# Editing a nanobody against ApaG

The target is the bacterial protein ApaG: MSAENKILIEVFPRYIADQSMPSAHKYAFAYTIKITNAGATAAKLISRHWLITDANGKVEDVRGEGVIGKTPYLKPGEEFTYTSGALIETAVGVMQGEYTMLSDSGENFDVPIPRFTLSIPRTLH

The starting nanobody, numbered sequentially like the target: QLQLVESGGGLVQAGGSMRLSCAASRNTFFLMSGWHRQAPGKQRELVAKIELGEIDYADSVKGRFTISRDNTKNTVYLQMNSLKVEDTAVYYCAAEDMTQEKDYWGQGTQVTVSS

In silico complex, binder last:
């Protein structure tokens, strides 16, 4: 990413026990993502791409416009935070992906989302 | 299409109990599930919600109402105890899925508390 197009991503995953059913191999996770425009140029989030891998090696490929039905526009220094979820068949999994952004300069650029683990808390084992 | 269907309403004497059910037509992940109510001539108000595993109640129902979820039935319940005449309202279940593009609402169920 150029100095003008700098997007910071922080991810905070957690297990959602009340919507999980381990006996049926259903494990629900929420993830809160904080997106900060640390660059010099405003940019709009236009699409997302996720790869979700469970402990059996099953991969789900998810693509879509925006996030949570929105295409946030971030001026320099602005933040956008959202929460979404995933269901996987195992107690542990991994998410990774990218956002595609459109800068006010007219440039599309991809922002990698740091790989993160979905895991049940060990106190629930 | 995802649908929410309420059941369990009806007539009950003050001091009584009643359980409302809200069944979802598919098993899906909801970021929020909850109950609202609307009494005649009043604005719709939140009664109880489960949001990301955290439960919240309106002050007027704390200690009397309990919200819970049964994932095997894709159903959210509202257990209403110590009912009062002012609890008379149409009760609506609501949910917000992980896309958050819109809320889902049931058609409502009437609860009438007689003195």
């Amino acid at each position: 990413m150029s100095a003008e197009n700098k997007i910071l991503i922080e991810v905070f995953p957690r297990y959602i026990a009340d919507q999980s059913m381990p006996s049926a191999h259903k494990y629900a996770f929420a993830y809160t993502i904080k997106i900060t425009n640390a660059g010099a140029t405003a940019a709009k989030l236009i699409s997302r791409h996720w790869l979700i891998t469970d402990a059996n090696g099953k991969v789900e490929d998810v693509r879509g416009e925006g996030v949570i039905g929105k295409t946030p526009y971030l001026k320099p220094g602005e933040e956008f935070t959202y929460t979404s979820g995933a269901l996987i068949e195992t107690a542990v999994g991994v998410m990774q992906g990218e956002y595609t952004m459109l800068s006010d300069s007219g440039e599309n650029f991809d922002v990698p989302i740091p790989r993160f683990t979905l895991s049940i808390p060990r106190t629930l084992h | 299409q995802l649908q929410l269907v309420e059941s369990g309403g009806g007539l009950v004497q003050a001091g009584g109990s009643m359980r409302l059910s809200c069944a979802a037509s598919r098993n899906t992940f909801f970021l929020m599930s909850g109950w609202h109510r609307q009494a005649p001539g009043k604005q719709r108000e939140l009664v109880a919600k489960i949001e990301l595993g955290e439960i919240d109640y309106a002050d007027s129902v704390k200690g009397r109402f309990t919200i819970s979820r049964d994932n095997t039935k894709n159903t959210v319940y509202l257990q209403m105890n110590s009912l009062k005449v002012e609890d008379t309202a149409v009760y609506y279940c609501a949910a917000e899925d992980m896309t958050q593009e819109k809320d889902y609402w049931g058609q409502g169920t009437q609860v009438t508390v007689s003195s």

All structures and binding outcomes described here are computed predictions, not measurements.

## 1. F30Q/L31N/Q100M

The first design, F30Q/L31N/Q100M, is predicted to reduce binding relative to the start. Two hydrophobic CDR1 side chains become polar amides, while a CDR3 glutamine becomes methionine. Neither design has a reliable placement on ApaG, so contacts cannot explain the loss.

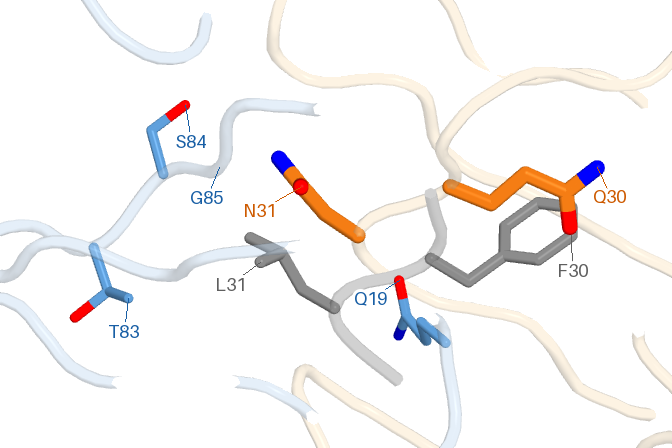
Binder edits L31N and F30Q, with old side chains gray, new ones orange, and target Q19, T83, S84 and G85 blue. These views use one predicted model apiece and draw its polar contacts as dashes; the text counts only contacts that most of the models share.

## 2. F29L/F30N/T99Y

Swapping in F29L/F30N/T99Y is expected to leave the nanobody a weaker binder. CDR1 gives up both phenylalanines and CDR3 gains a tyrosine. The binding mode stays uncertain, and no single edit can be blamed.

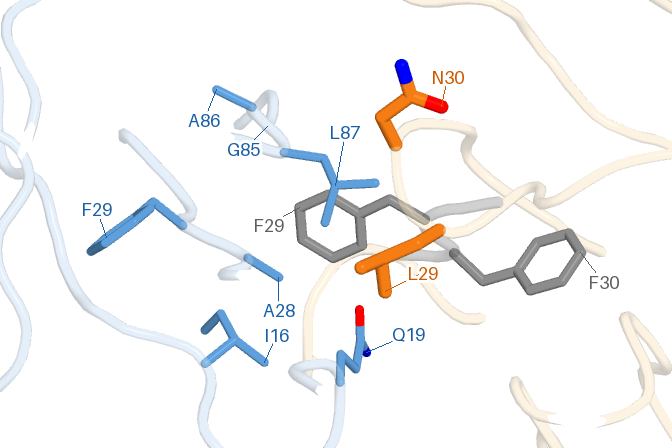
F29L and F30N with target I16, Q19, A28 and G85 to L87.

## 3. L31T

With L31T on the binder, predicted binding is down against the running best. This CDR1 position may prefer leucine to a smaller, polar side chain, although there are no trustworthy contacts to show why.

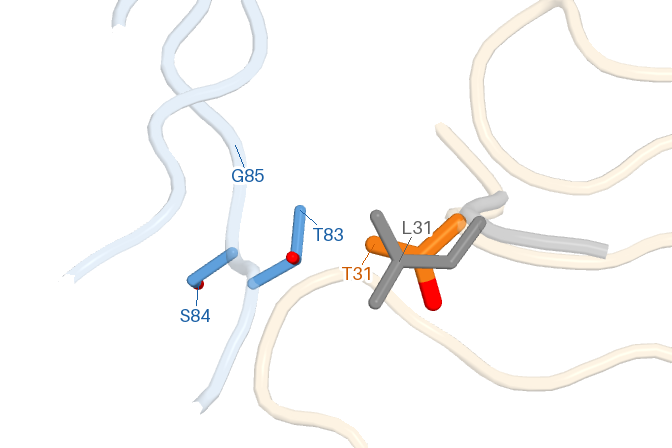
L31T with target T83, S84 and G85.

## 4. L31T/I50D/G53I

Set against the running best, L31T/I50D/G53I has inferior modelled binding. Adding an acid and a branched side chain to CDR2 neither rescues L31T nor settles the pose. The starting design remains the running best.

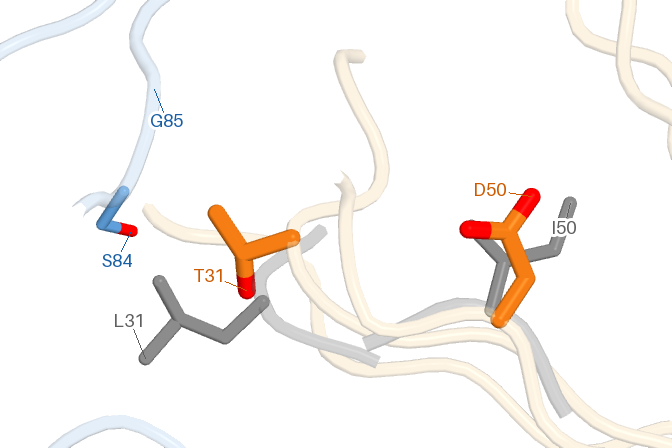
L31T and I50D near target S84 and G85, with the old binder overlaid on the new pose.

## 5. F29L/F30L/E101Y

With F29L/F30L/E101Y, predicted binding improves greatly, and a well-defined complex appears. In CDR1, L29 rests against target Q19 and the strand residues G85 and A86, while the backbone of L30 hydrogen-bonds to Q19. In CDR3, Y101 lies against target I68 and hydrogen-bonds to the backbone of target T83.

Leucine may fit against these small strand residues more easily than a rigid ring, and tyrosine offers I68 a nonpolar face that glutamate lacks. The edits arrive together, so they share the credit, and all are carried forward as the running best.

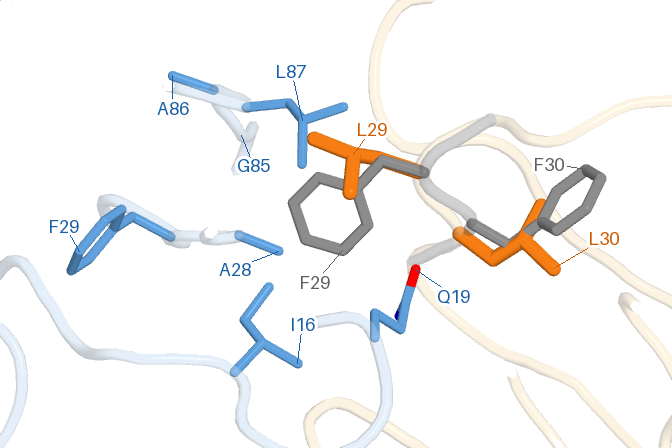
F29L and F30L with target I16, Q19, A28 and G85 to L87.

## 6. M98Y

Next comes M98Y, and the predicted call is sharply reduced binding. In CDR3, M98 nestles against target I16 and S84, with a backbone hydrogen bond to S84. Tyrosine leaves no dependable pose, which suggests that a flexible methionine fits here more readily than a broad ring.

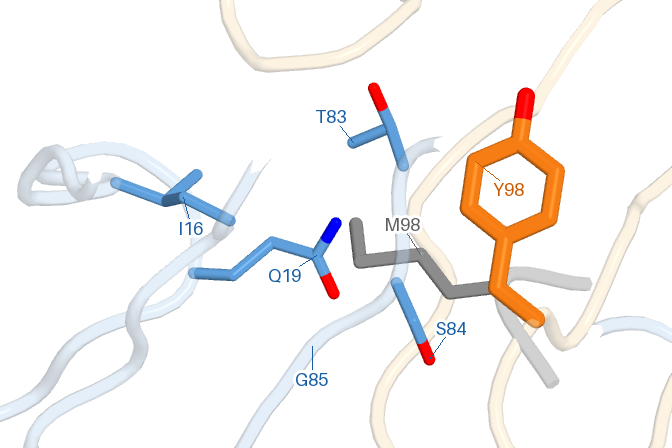
M98Y with target I16, Q19 and T83 to G85.

## 7. T28I

Introducing T28I is predicted to make a far weaker binder. T28 in CDR1 only grazes target Q19, and isoleucine finds no lasting contact, yet the pose shifts. Binder L29 leaves target G85 and A86 for M21 and K26, binder L30 moves onto G85, and framework N71 loses its hydrogen bond to the Q19 backbone. Threonine may therefore matter mainly by positioning its loop.

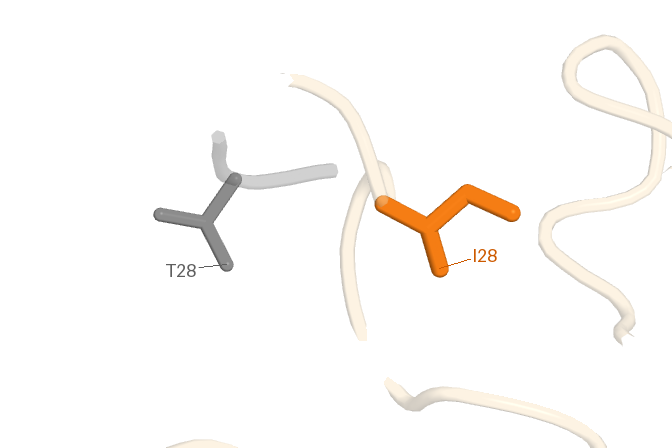
T28I, with the old binder overlaid on the new pose and no target residue near enough to draw.

## 8. I55T/M98Y/T99Y

I55T/M98Y/T99Y sends computed binding far below the running best, and the pose becomes uncertain. Binder I55 has no stable contact to lose, but M98 sits on target I16 and S84, and T99 shares a backbone-to-backbone hydrogen bond with target I68. M98Y is damaging alone and could account for the result.

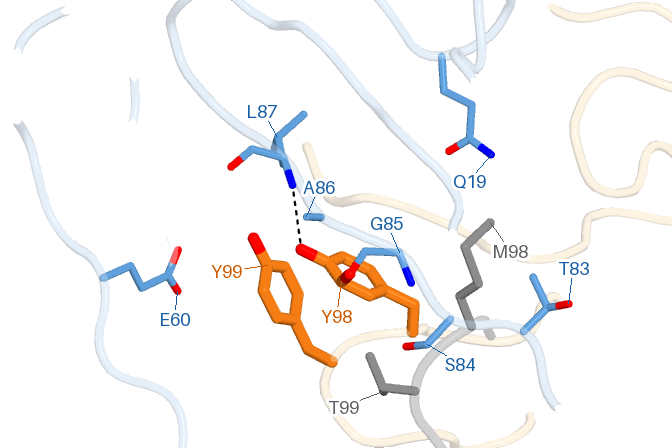
M98Y and T99Y with target Q19, E60 and T83 to L87.

## 9. Y101W

Compared with the running best, Y101W is inferior in predicted binding. Tryptophan still covers target I68 and also reaches G69, but the hydrogen bond to the target T83 backbone disappears. The larger ring apparently does not repay the loss of that polar link.

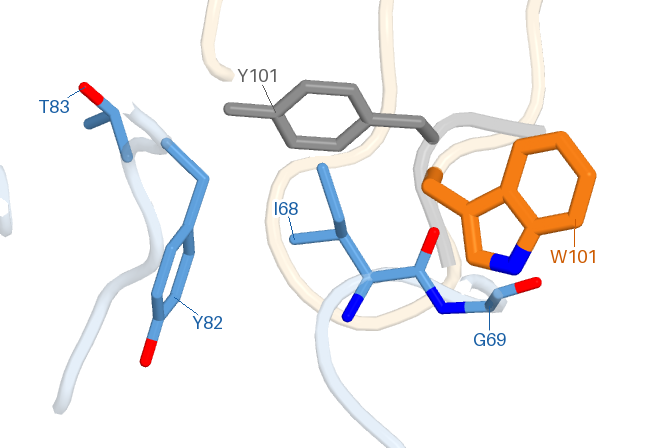
Y101W with target I68, G69, Y82 and T83.

## 10. M32G

As for M32G, modelled binding is essentially unaffected. Neither residue at this CDR1 position holds a contact with ApaG, which may explain the tolerance. Binder M98 picks up target G85 without evident benefit, and the edit is not kept.

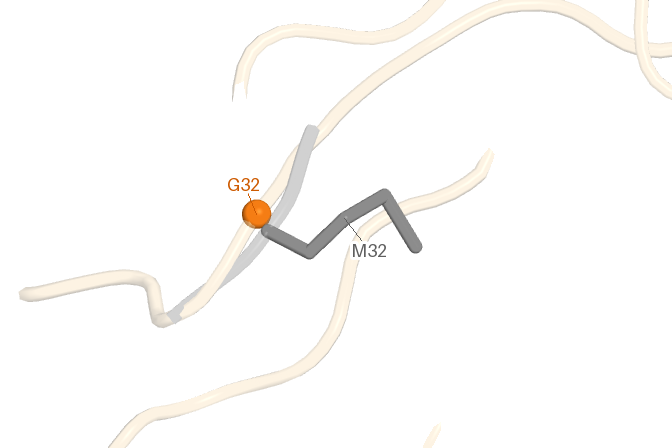
M32G, with no target residue near enough to draw.

## 11. M98Y/T99R/Q100T

For M98Y/T99R/Q100T, the prediction is little change in binding. Binder Y98 lies along target G85, A86 and L87 instead of I16 and S84. R99 loses the backbone bond to target I68, and T100 gives up a light touch on I68 and G69.

Elsewhere, binder N27 and the T28 backbone gain hydrogen bonds to target K26, with N27 also packing there, while binder N71 and Y101 lose theirs to target Q19 and T83. Gains and losses seem to cancel. Tyrosine at 98 can thus be accommodated with these neighbours, but the running best stands.

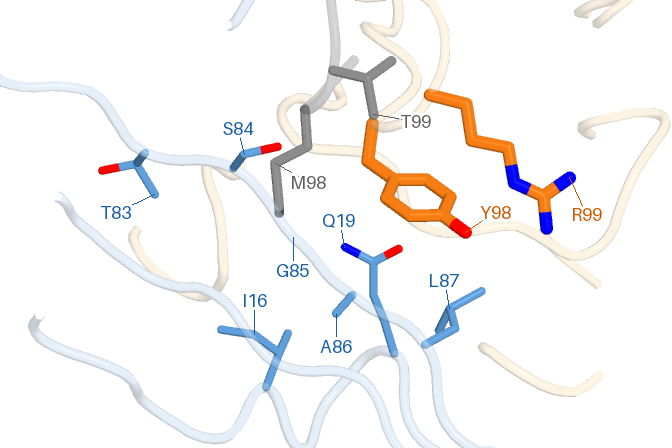
M98Y and T99R with target I16, Q19 and T83 to L87.

## 12. M98R

Swapping in M98R is expected to give a much weaker binder, and the nanobody can no longer be placed reliably. Arginine is flexible like methionine, but its charge is probably costly to bury beside target I16 and S84.

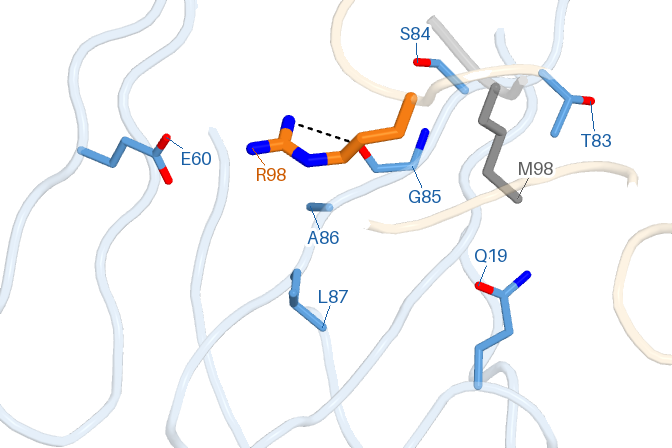
M98R with target Q19, E60 and T83 to L87.

## 13. L29Y/L52Y/M98F

With L29Y/L52Y/M98F on the binder, predicted binding is down steeply. Rings replace the packing side chains L29 and M98, as well as L52 in CDR2, whose backbone hydrogen-bonds to target R14. No clear pose survives. Crowding is plausible, though it cannot be assigned to one position.

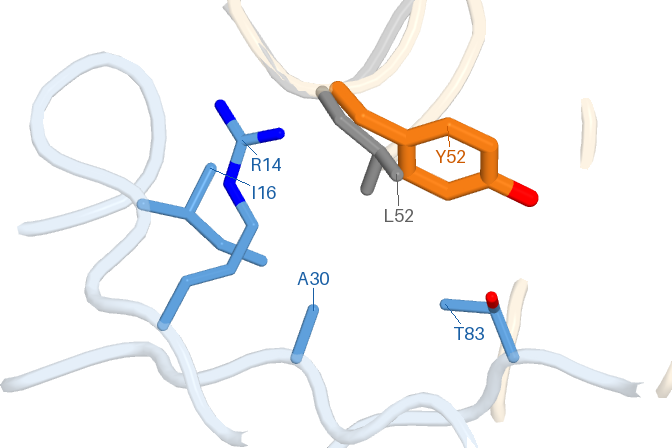
L52Y near target R14, I16, A30 and T83, with the variant overlaid on the earlier pose.

## 14. L29I/I50V/L52T

Against the running best, L29I/I50V/L52T proves far inferior in computed binding, with no settled pose. Before the edits, binder L29 packs against target Q19, G85 and A86, I50 brushes target D18, and L52 bonds to target R14. Both leucines become residues that branch next to the backbone, so shape may matter even where an edit looks conservative.

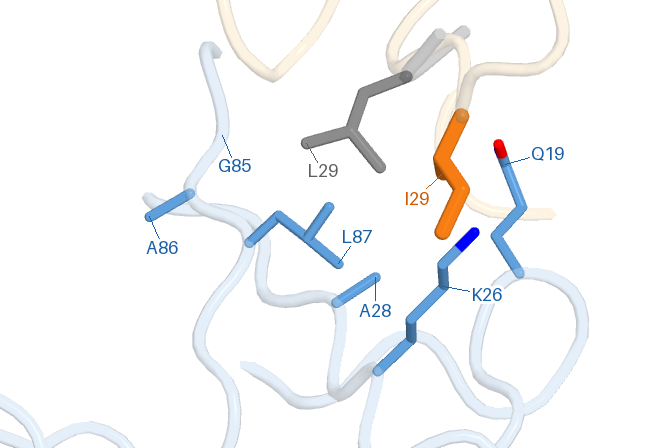
L29I with target Q19, K26, A28 and G85 to L87.

## 15. T99Y

In the case of T99Y, predicted binding improves. The backbone hydrogen bond from binder T99 to target I68 gives way to glancing contacts with target I68, G69, S84 and G85, and binder M98 extends its packing to G85.

The ring may help seat CDR3, but the contacts do not fully explain the gain, since M98 also reaches G85 in the neutral M32G design. T99Y joins F29L/F30L/E101Y in the running best.

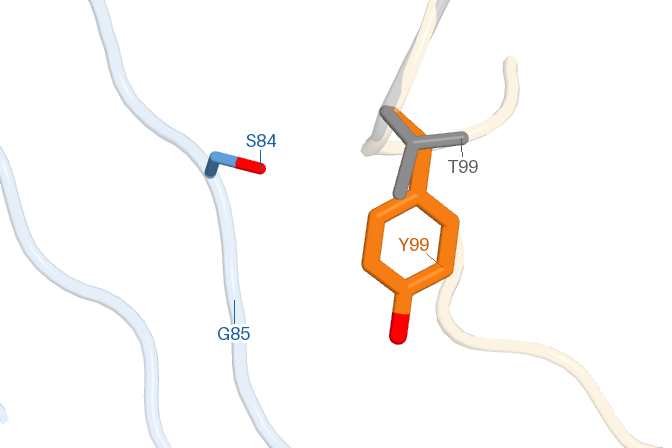
T99Y with target S84 and G85.

## 16. T28I/M32G/M98Y

The predicted call on T28I/M32G/M98Y is a large reduction in binding. The defined pose is lost, including the fit of binder M98 against target I16, S84 and G85. T28I and M98Y each hurt alone in earlier designs, making them likelier causes than M32G.

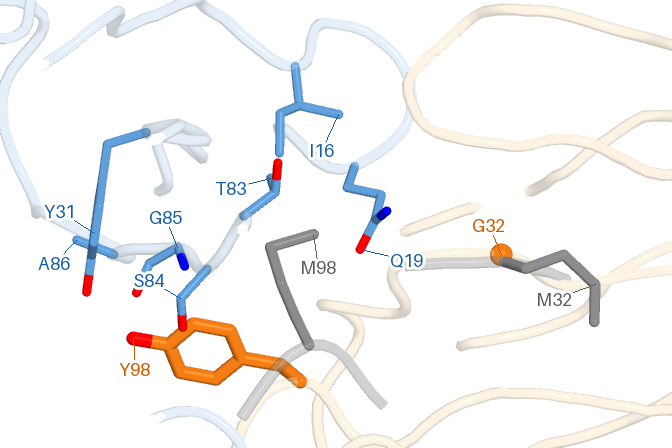
M98Y and M32G with target I16, Q19, Y31 and T83 to A86, the variant overlaid on the earlier pose.

## 17. G53F/E54F/Y101K

Introducing G53F/E54F/Y101K leaves a far weaker binder in the prediction, with an unresolved placement. In CDR2, G53 only skims target D18 and E54 has no regular partner, so there may be little for new rings to pack against. Lysine also removes the tyrosine that links target I68 and T83. Either region could be responsible.

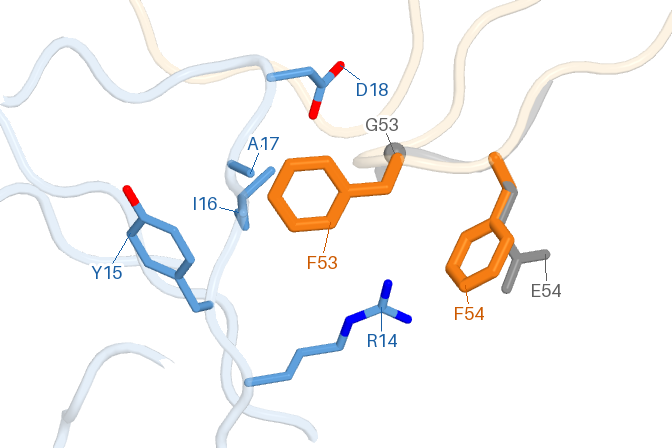
G53F and E54F near target R14 to D18, with the variant overlaid on the earlier pose.

## 18. M98Y

Set against the running best that now carries Y99, M98Y again shows far inferior predicted binding. Methionine's contacts with target I16, S84 and G85 give way to an uncertain pose. The tolerance seen alongside T99R/Q100T does not transfer to this loop sequence.

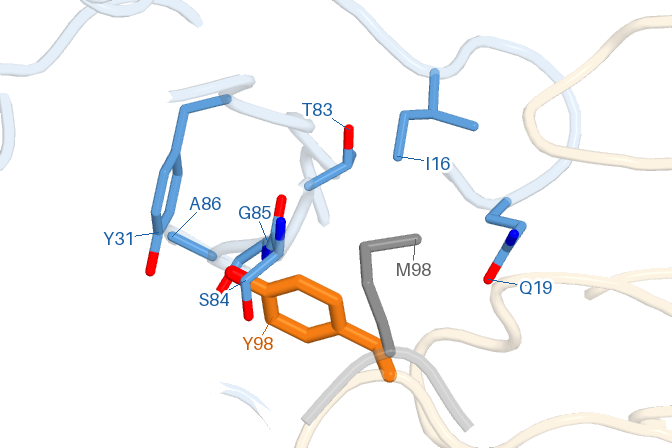
M98Y near target I16, Q19, Y31 and T83 to A86, with the variant overlaid on the earlier pose.

## 19. N27W/L30T/I50H

With N27W/L30T/I50H, modelled binding suffers. Binder W27 turns a faint contact with target K26 into packing against K26, A28 and L87, and T30 keeps the backbone bond to target Q19. H50 hydrogen-bonds to target D18, which isoleucine only brushes, and leans on Q19. Binder L52 also gains target T83.

However, framework R69 loses its salt bridge to D18, and framework N71 stops packing against Q19. These losses may outweigh the new contacts, and the edits are not kept.

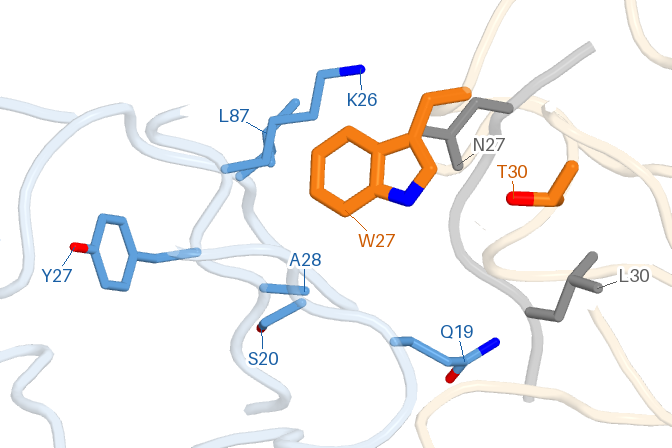
N27W and L30T with target Q19, S20, K26, Y27, A28 and L87.

## What ApaG wants from a binder

The best design overall carries F29L/F30L/T99Y/E101Y. It is predicted to bind far better than the start, with a confidently modelled interface.

Its sequence is: QLQLVESGGGLVQAGGSMRLSCAASRNTLLLMSGWHRQAPGKQRELVAKIELGEIDYADSVKGRFTISRDNTKNTVYLQMNSLKVEDTAVYYCAAEDMYQYKDYWGQGTQVTVSS

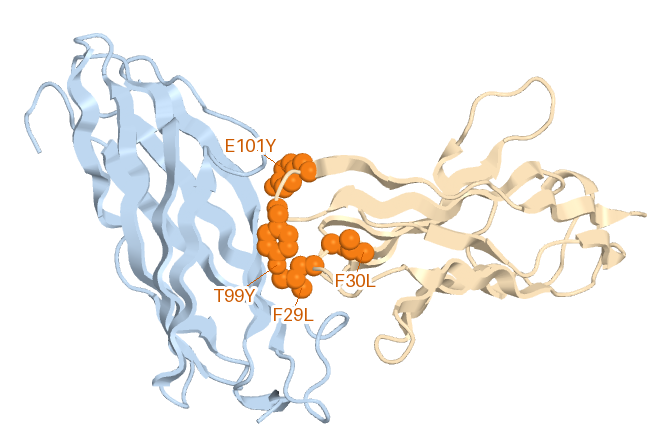
The final complex, with ApaG pale blue, the nanobody pale orange and side chains changed from the start as orange spheres.

The predictions favor nonaromatic, hydrophobic side chains against the target strand from S84 to L87: leucine at binder position 29, which also meets target Q19, and methionine at 98, which also meets target I16. They favor tyrosine at 101, combining packing on target I68 with a hydrogen bond to the T83 backbone, and tyrosine at 99, although its contacts are light.

The target loop from D18 to M21 is held largely by the binder's framework. R69 supplies a positive charge for D18, N71 hydrogen-bonds to the loop's backbone, and T72 rests on M21; none of these is tested by an edit. The backbones of binder L30 and L52 add hydrogen bonds to target Q19 and R14.

The predictions argue against isoleucine at binder position 28, tryptophan at 101, and arginine or, in most settings, a ring at 98. They also favor preserving the framework's hold on target D18 and Q19 over adding contacts at its expense.